This site on the HMA domain-containing protein from Bacteroidota posed a problem of charge. It consisted largely of loops crowded with aspartate and glutamate, with arginines among and beside them and little hydrophobic surface to bury. The binder, an antibody Fv, had to place polar groups well enough to compete with water while accommodating both kinds of charge. All structures and binding outcomes here were computed, not measured in the lab.

Target sequence: MIEVFRTNIDTVKEAAVMAGKLAEKLPGSRINFDLEDCDRVLRVEAAFVCPEEVRGLLLASGYHCERLD

Starting binder: VH: QVQLKESGPGLVAPSQSLSITCTVSGLSLTKKSMNWVRQPPGKGLEWLGMIKSNGRARYNSTLKSRLSISKDNSKSQIFLKMNSLQTIDDARYYCVRLANTEEDDDYWGQGTLVTVSA VL: QAVVTQESALTTSPGETVTLTCRSSTGAITPFHVYNWVQEKPDHLFTGLIGASNNRLPGVPARFSGSLIGDKAALTITGAQTEDEAIYFCALGISSQYVFGGGTKLTVL

Here is the predicted structure of the unmutated complex.
């Protein structure tokens, strides 16, 4: 299962920190940011992905995301 | 220290194809995305597309059917190909690095003038 | 296709504060959007001012700042100088594409 989000994360350093937090809270997931995309894309790949949980984890760190279709 | 230099044909006959090469120095194409932008004479800027560090391209949706962007990492070159040129495609064409993270900077080439004429 | 709209022309005086705006036809510009500001001077001299939303680029004078004001992206010049007479373009990242505005001609008298 792959879920894709636009985000407001605009630094490589913050994306790396946030990827680490997501991997820790979502064990068994693959986390990837593409900041070369102007939508600042977050991709989450796992057996199950809850978009509401991903949104909450970003918000707890002061970031926003919106699921992309 | 970053330099972007466009090289194009100057004149193109109507309905023919345009090919422009951007030679990049001081910047690694395996790590940085690059953009193509044009400016018709006396008019504003139009984004044509970009190529990501991994080689994936994105295009201006209104021009996508006529555009192809590719690169050769070993030669540090980026290529723009545009088909079916008409006089509306008269412009100065630029190879551009646009900042997309706060660690980035912008870089503009000098641009190359393309005129569509018989 | 999104249309990005800027004031066509603005006039200011040395020492004054002026704000240029950038509006999207697709709706409000939000923190999800990437926006850039670029200055054009004769002869086709382009200088990036603001990149990756509100970040002032290296070497850009501190009088230039980017912000969101209401539903628009804005470029503010605090204490305009005669050398700031130029054309200013915004570019918005929308649906994995950049869209440039039509440009604002700033006159400093």
């Amino acid at each position: 299962m792959i879920e894709v989000f636009r985000t407001n994360i605009d630094t490589v350093k913050e994306a790396a920190v946030m990827a680490g937090k997501l991997a820790e809270k979502l064990p068994g997931s693959r986390i990837n940011f593409d900041l070369e995309d102007c939508d600042r894309v977050l991709r989450v790949e796992a057996a199950f992905v809850c978009p509401e949980e991903v949104r909450g984890l970003l918000l707890a760190s002061g970031y926003h995301c919106e699921r992309l279709d | 220290q970053v330099q972007l230099k466009e090289s194009g044909p100057g004149l193109v006959a109507p309905s023919q194809s345009l090919s422009i090469t951007c030679t990049v120095s001081g910047l690694s194409l395996t790590k940085k995305s690059m953009n193509w932008v044009r400016q018709p004479p006396g008019k504003g800027l139009e984004w044509l597309g970009m190529i990501k560090s991994n080689g994936r391209a994105r295009y201006n949706s209104t021009l996508k059917s006529r555009l192809s962007i590719s690169k050769d990492n070993s030669k540090s070159q980026i290529f723009l190909k545009m088909n079916s040129l008409q006089t509306i495609d008269d412009a100065r064409y630029y190879c551009v690095r646009l900042a997309n993270t706060e660690e980035d900077d912008d870089y503009w080439g000098q641009g190359t003038l393309v005129t569509v004429s018989a | 296709q999104a249309v990005v709209t800027q004031e066509s022309a603005l006039t200011t005086s040395p020492g004054e504060t002026v704000t240029l705006t950038c509006r999207s036809s697709t709706g409000a510009i939000t923190p999800f959007h990437v926006y850039n500001w670029v200055q054009e001077k004769p002869d086709h001299l382009f200088t990036g001012l603001i990149g990756a939303s509100n970040n002032r680029l290296p070497g850009v004078p501190a009088r230039f700042s980017g912000s969101l004001i209401g539903d628009k992206a804005a470029l503010t010049i605090t204490g305009a100088q005669t050398e700031d007479e130029a054309i200013y373009f915004c570019a918005l990242g929308i649906s994995s594409q950049y869209v440039f505005g039509g440009g604002t001609k700033l006159t400093v008298l």

Binder residues are marked HC (heavy chain) or LC (light chain), and unmarked residues belong to the target. Numbering runs sequentially along each chain and follows no antibody scheme. Each variant was compared with the parent sequence, meaning the best design up to that point.

In the starting model, the heavy chain met the acidic loop from D34 to D37 and the stretch from D10 to V12. The light chain lay against D37, C38, R40 and the strand residues R6, T7, H64 and C65.

## Variant 1: HC T101R + HC E102L + LC A52I

The HC T101R + HC E102L + LC A52I variant was predicted to bind worse than the starting design. In CDR-H3, HC T101 had rested against D10 and L35, while HC E102 had made a backbone hydrogen bond with D10 and touched T11. LC A52, in CDR-L2, had only grazed D10 and R40. The variant could not be placed reliably on the target, so its contacts offered no explanation and no single substitution could be blamed. All three were dropped.

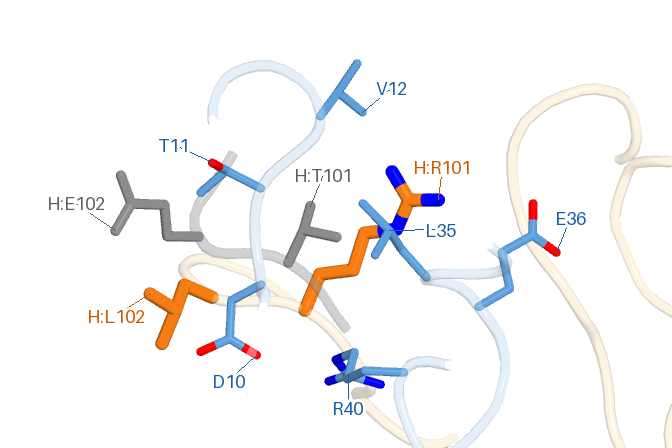
HC T101R and HC E102L near D10, T11, L35 and E36, with old side chains in gray, new ones in orange and target residues in blue. Dashes in these pictures mark polar contacts in a single prediction; some don't hold up in repeat predictions, and the text doesn't count them.

## Variant 2: HC E102K

The predicted interface for HC E102K was far better than that of the parent sequence. The glutamate had held its negative charge close to D10. The lysine lay against D10 and T11 and still hydrogen-bonded to D10 through its backbone. Elsewhere, HC N100 gained contact with C38, while the salt bridge from HC K52 to D37 and two light-chain contacts were lost. The lysine formed no salt bridge in this model, so the likeliest explanation was that a repelling charge had given way to one suited to the acidic surroundings. HC E102K was carried forward.

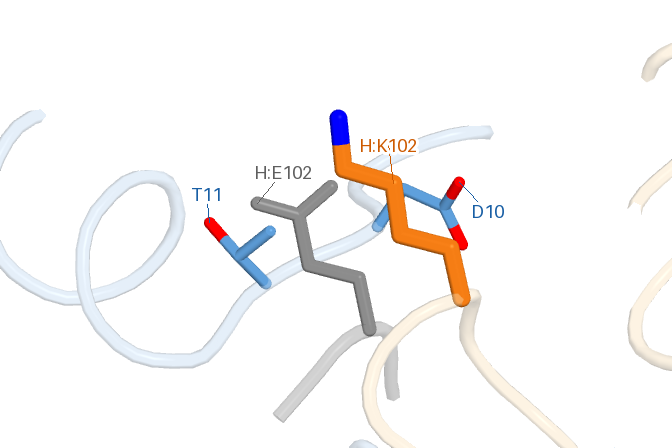
HC E102K beside D10 and T11.

## Variant 3: LC G93I

In the modelled complex, LC G93I bound far less favorably than the parent sequence. The CDR-L3 glycine had sat at the edge of contact with C38 and D39, and the isoleucine pressed against C38. Salt bridges appeared from HC K52 to D37 and from HC R58 to D39, but HC N100 lost C38, HC K52 lost E36, and HC K102 lost its hydrogen bond to D10. A branched side chain may have crowded the acidic loop out of its fit with the heavy chain. The glycine stayed.

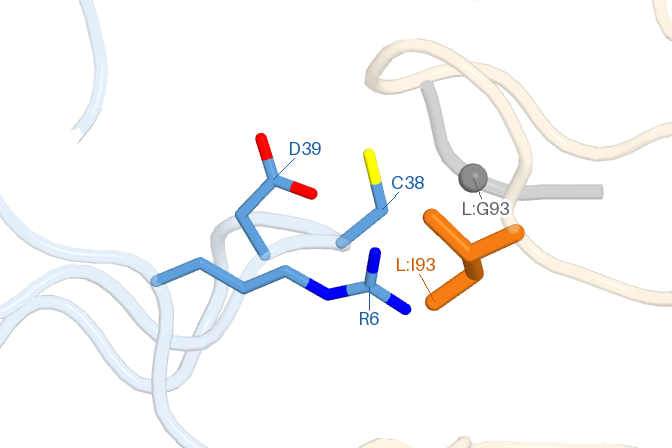
LC G93I with R6, C38 and D39.

## Variant 4: HC N100D

HC N100D was predicted to impair binding severely. In CDR-H3, the asparagine had hydrogen-bonded to the backbone of L35 and E36 and touched C38. The aspartate lost these contacts, made a backbone hydrogen bond to R40, and brought its charge up against E36. HC E103 also lost its bond to V12. The two side chains are almost the same size, but only the amide can donate hydrogen bonds, so the loss of a donor and the added repulsion probably both mattered. The asparagine was retained.

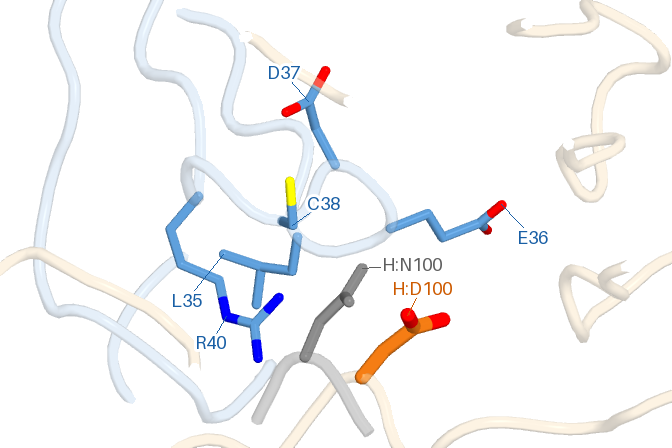
HC N100D beside the target loop from L35 to C38, and R40.

## Variant 5: HC T101M

Carrying HC T101M, the binder was expected to attach much less firmly. The threonine had fitted against D10 and L35. With methionine, the binder adopted a different pose, in which this residue lay on N32, F33, D34, V41 and R43 and hydrogen-bonded to R43 through its backbone. The shift suggested that the original arrangement suited a compact threonine better than a long, nonpolar side chain, and the new contacts did not compensate. The substitution was discarded.

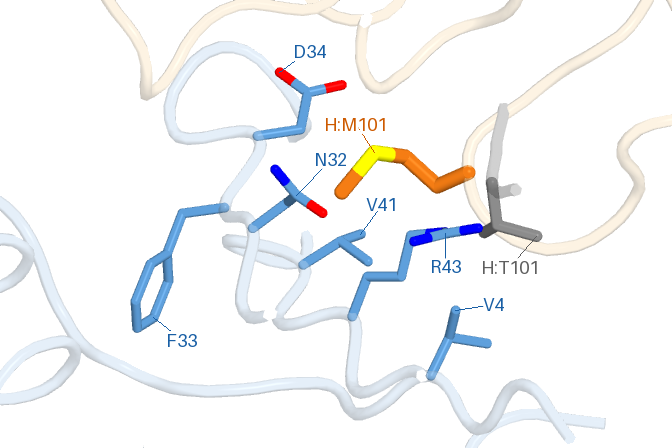
HC T101M, with the old binder laid onto the new pose, near N32, F33, D34, V41 and R43.

## Variant 6: HC E103D

For the HC E103D variant, predicted binding was essentially unchanged. Like the glutamate, the aspartate in this CDR-H3 position touched T11 and hydrogen-bonded to the backbone of V12, so the shorter carboxylate appeared to do the same job. HC K102 gained a salt bridge to D10, and HC R58 came near the like charge of R43, with no net effect. The parent sequence kept its glutamate.

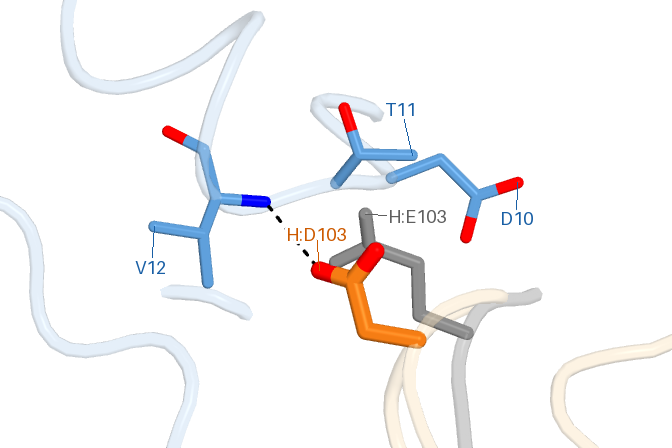
HC E103D beside D10, T11 and V12.

## Variant 7: LC F32L

LC F32L gave a better predicted interface than the parent sequence. The CDR-L1 phenylalanine had lain across R6, H64, C65 and E66. Leucine kept the first three, gave up E66, and added T7 and N8. A smaller, more flexible hydrophobic side chain may have settled more closely against these strands than the flat ring could. LC F32L joined HC E102K in the parent sequence.

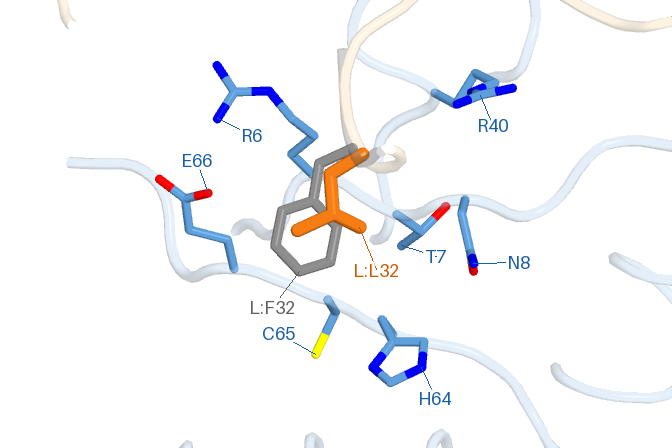
LC F32L among R6, T7, N8, H64, C65 and E66.

## Variant 8: LC I94Y

In simulations, LC I94Y bound about as favorably as the parent sequence. The CDR-L3 isoleucine had made only marginal contact with R6, C38 and D39. Tyrosine, longer and tipped with a hydroxyl, lay against R6 and hydrogen-bonded to both R6 and E66. HC K52 and HC R58 gained salt bridges to D37, while LC L32 lost N8. The contacts did not explain why these additions brought no benefit. The substitution was not adopted on its own.

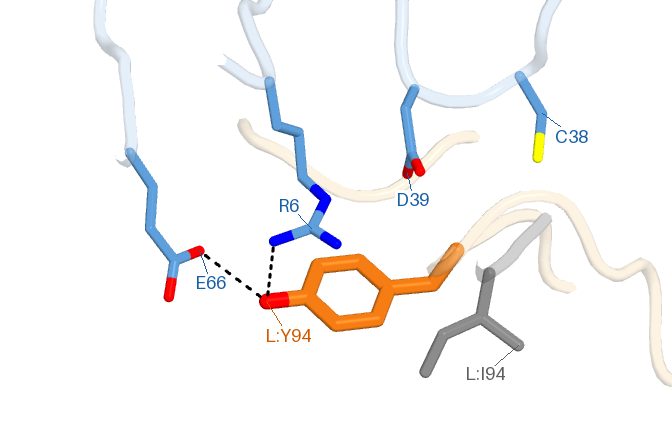
LC I94Y with R6, C38, D39 and E66.

## Variant 9: HC T101Q

Introducing HC T101Q greatly weakened predicted binding. Glutamine kept the threonine's contact with D10 but lost L35. The neighboring HC N100 also lost its hydrogen bond to L35 and its contact with C38. Since polar glutamine and nonpolar methionine both fared badly, the position seemed to depend on threonine's short, branched shape more than on polarity alone. The threonine stayed.

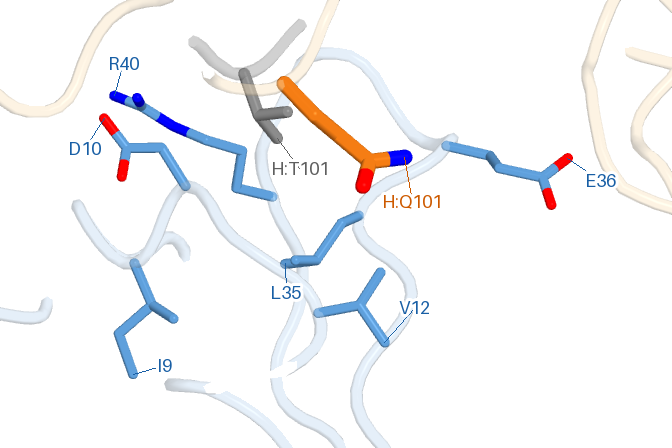
HC T101Q near D10, L35, E36 and R40.

## Variant 10: HC E103D

Tried again on the parent sequence that now included LC F32L, HC E103D was expected to attach about as firmly as that parent. The aspartate again preserved the contact with T11 and the hydrogen bond to the V12 backbone, and HC K102 gained a backbone-to-backbone bond with D10. Either acid appeared adequate here, and the glutamate remained.

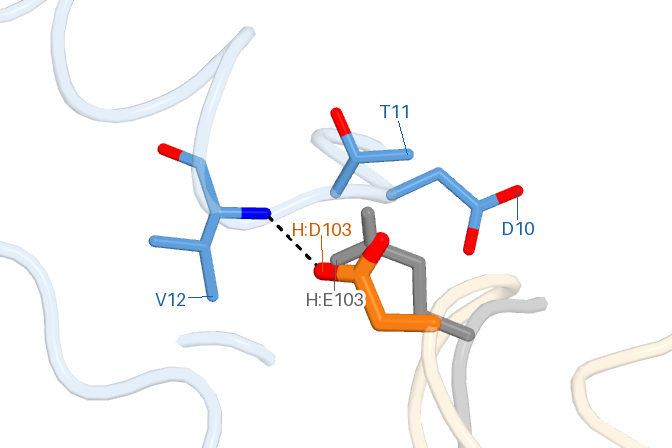
HC E103D next to D10, T11 and V12.

## Variant 11: HC S53T + HC T101G + LC L32N

For the HC S53T + HC T101G + LC L32N variant, predicted binding was far worse. In CDR-H2, HC T53 kept both of the serine's hydrogen bonds to E36 and packed against it as well. HC G101 lost D10 and L35 and only brushed R40. LC N32 held on to H64 alone out of the leucine's broad footprint. HC N100 gained bonds to R40 but lost C38, and HC K102 came away from D10. The reduced packing at HC 101 and LC 32 was a plausible cause, though the three effects could not be separated. None was kept.

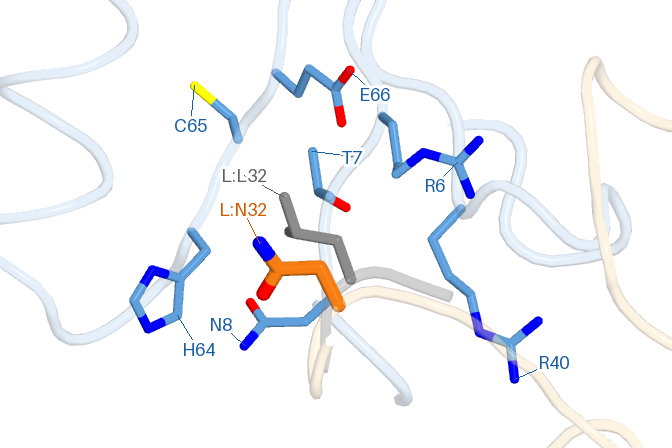
LC L32N with R6, T7, N8, H64, C65 and E66.

## Variant 12: HC E103H

The modelled interface for HC E103H was far poorer than that of the parent sequence. Histidine hardly reached T11 and lost the glutamate's hydrogen bond to the V12 backbone. HC N100 also lost C38, and new bonds elsewhere, including one from the LC P31 backbone to R40, did not make up the difference. V12 lies at the start of a helix, where exposed backbone NH groups favor a carboxylate partner, which could explain why aspartate was tolerated and histidine was not. The glutamate was kept.

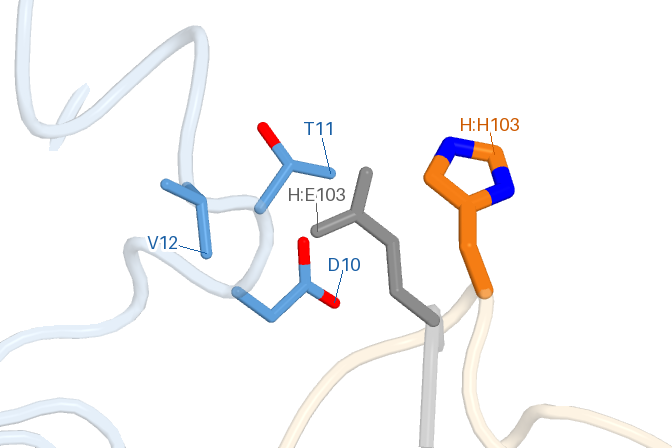
HC E103H with D10, T11 and V12.

## Variant 13: LC P31T

In the computed complex, LC P31T bound about as well as the parent sequence. Proline and threonine both sat at the fringe of the interface in CDR-L1, just within reach of N8 and R40. The new hydroxyl found no target partner, consistent with the lack of an effect. The parent sequence was unchanged.

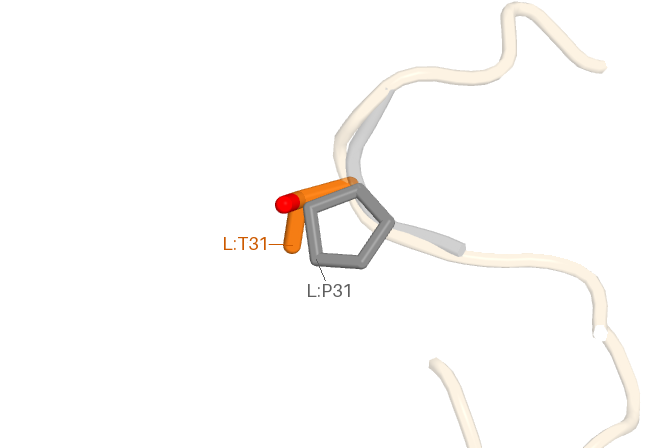
LC P31T, with no target residue close enough to be drawn.

## Variant 14: LC P31T + LC I94Y + LC S95N

Introduced together, LC P31T + LC I94Y + LC S95N improved predicted binding. All three original residues had been marginal to the interface. LC T31 now touched and hydrogen-bonded to N8, and bonded to R40 through its backbone. LC Y94 again engaged R6 and E66. In CDR-L3, LC N95 made a backbone hydrogen bond to D39, where the serine had only skimmed R6 and D39. HC K52 also regained its salt bridge to D37.

LC P31T and LC I94Y had each been neutral alone, and LC S95N was not tested separately. The gain could therefore have come from the asparagine or from the two loops settling onto the target together. All three were carried forward.

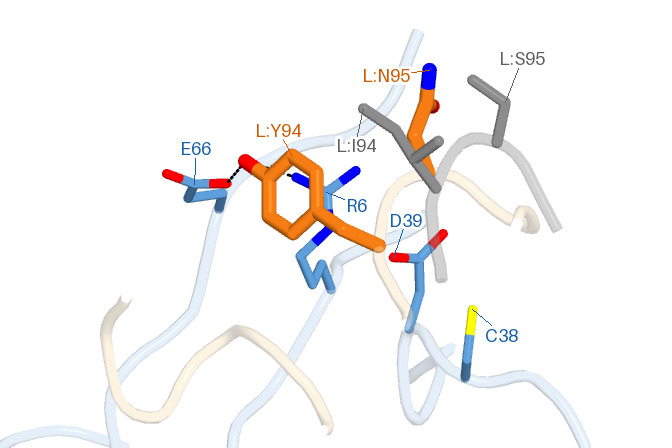
LC I94Y and LC S95N with R6, C38, D39 and E66.

## Variant 15: LC L57F

With LC L57F, the binder was expected to hold the target about as firmly as before. Neither leucine nor phenylalanine at this CDR-L2 position made lasting contact with the target. LC S53 lost a hydrogen bond to D10 at no evident cost. The leucine stayed.

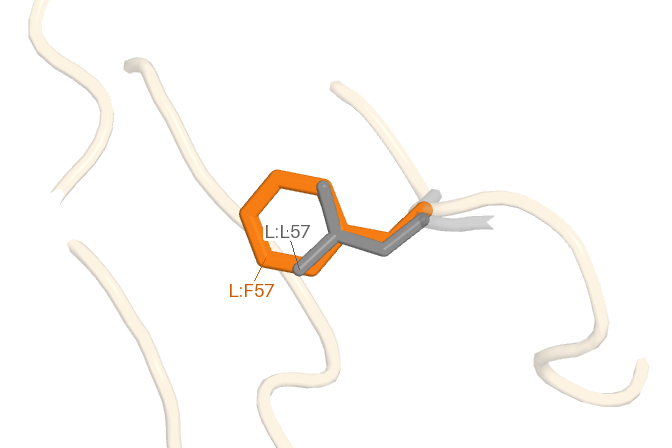
LC L57F, with no target residue near enough to be drawn.

## The resulting design

The best design was variant 14, carrying HC E102K + LC P31T + LC F32L + LC I94Y + LC S95N. It was predicted to bind far better than the starting design, and its interface was modelled with confidence.

Final binder: VH: QVQLKESGPGLVAPSQSLSITCTVSGLSLTKKSMNWVRQPPGKGLEWLGMIKSNGRARYNSTLKSRLSISKDNSKSQIFLKMNSLQTIDDARYYCVRLANTKEDDDYWGQGTLVTVSA VL: QAVVTQESALTTSPGETVTLTCRSSTGAITTLHVYNWVQEKPDHLFTGLIGASNNRLPGVPARFSGSLIGDKAALTITGAQTEDEAIYFCALGYNSQYVFGGGTKLTVL

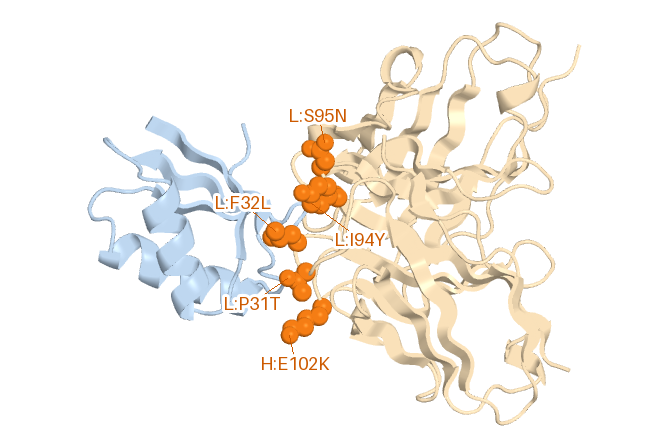
The whole final complex, with the target in pale blue, the binder in pale orange and the side chains that differ from the start as orange spheres.

## What the predictions favored

The predictions were most sensitive to CDR-H3. They favored a neutral hydrogen-bond donor, asparagine, at HC 100 against the backbone of L35 and E36, and a compact threonine at HC 101 against D10 and L35. Lysine was strongly preferred to glutamate at HC 102 beside D10, whereas HC 103 called for a carboxylate, of either length, to meet the V12 backbone. HC K52 and HC S53 supplied charged and polar partners for D34, E36 and D37, although the D37 salt bridge came and went without tracking the outcomes.

On the light chain, the predictions favored leucine over phenylalanine at LC 32, against R6 to N8 and H64, and glycine over isoleucine at LC 93, near C38. LC T31, LC Y94 and LC N95 helped as a set, making hydrogen bonds to R6, N8, D39, R40 and E66.

The changes to avoid were acids at HC 100 or HC 102, where they faced E36 or D10, longer side chains at HC 101, histidine in place of the acid at HC 103, and bulk at LC 93. Extra contacts alone did not ensure better predicted binding, which depended more on matching charge and size to each position.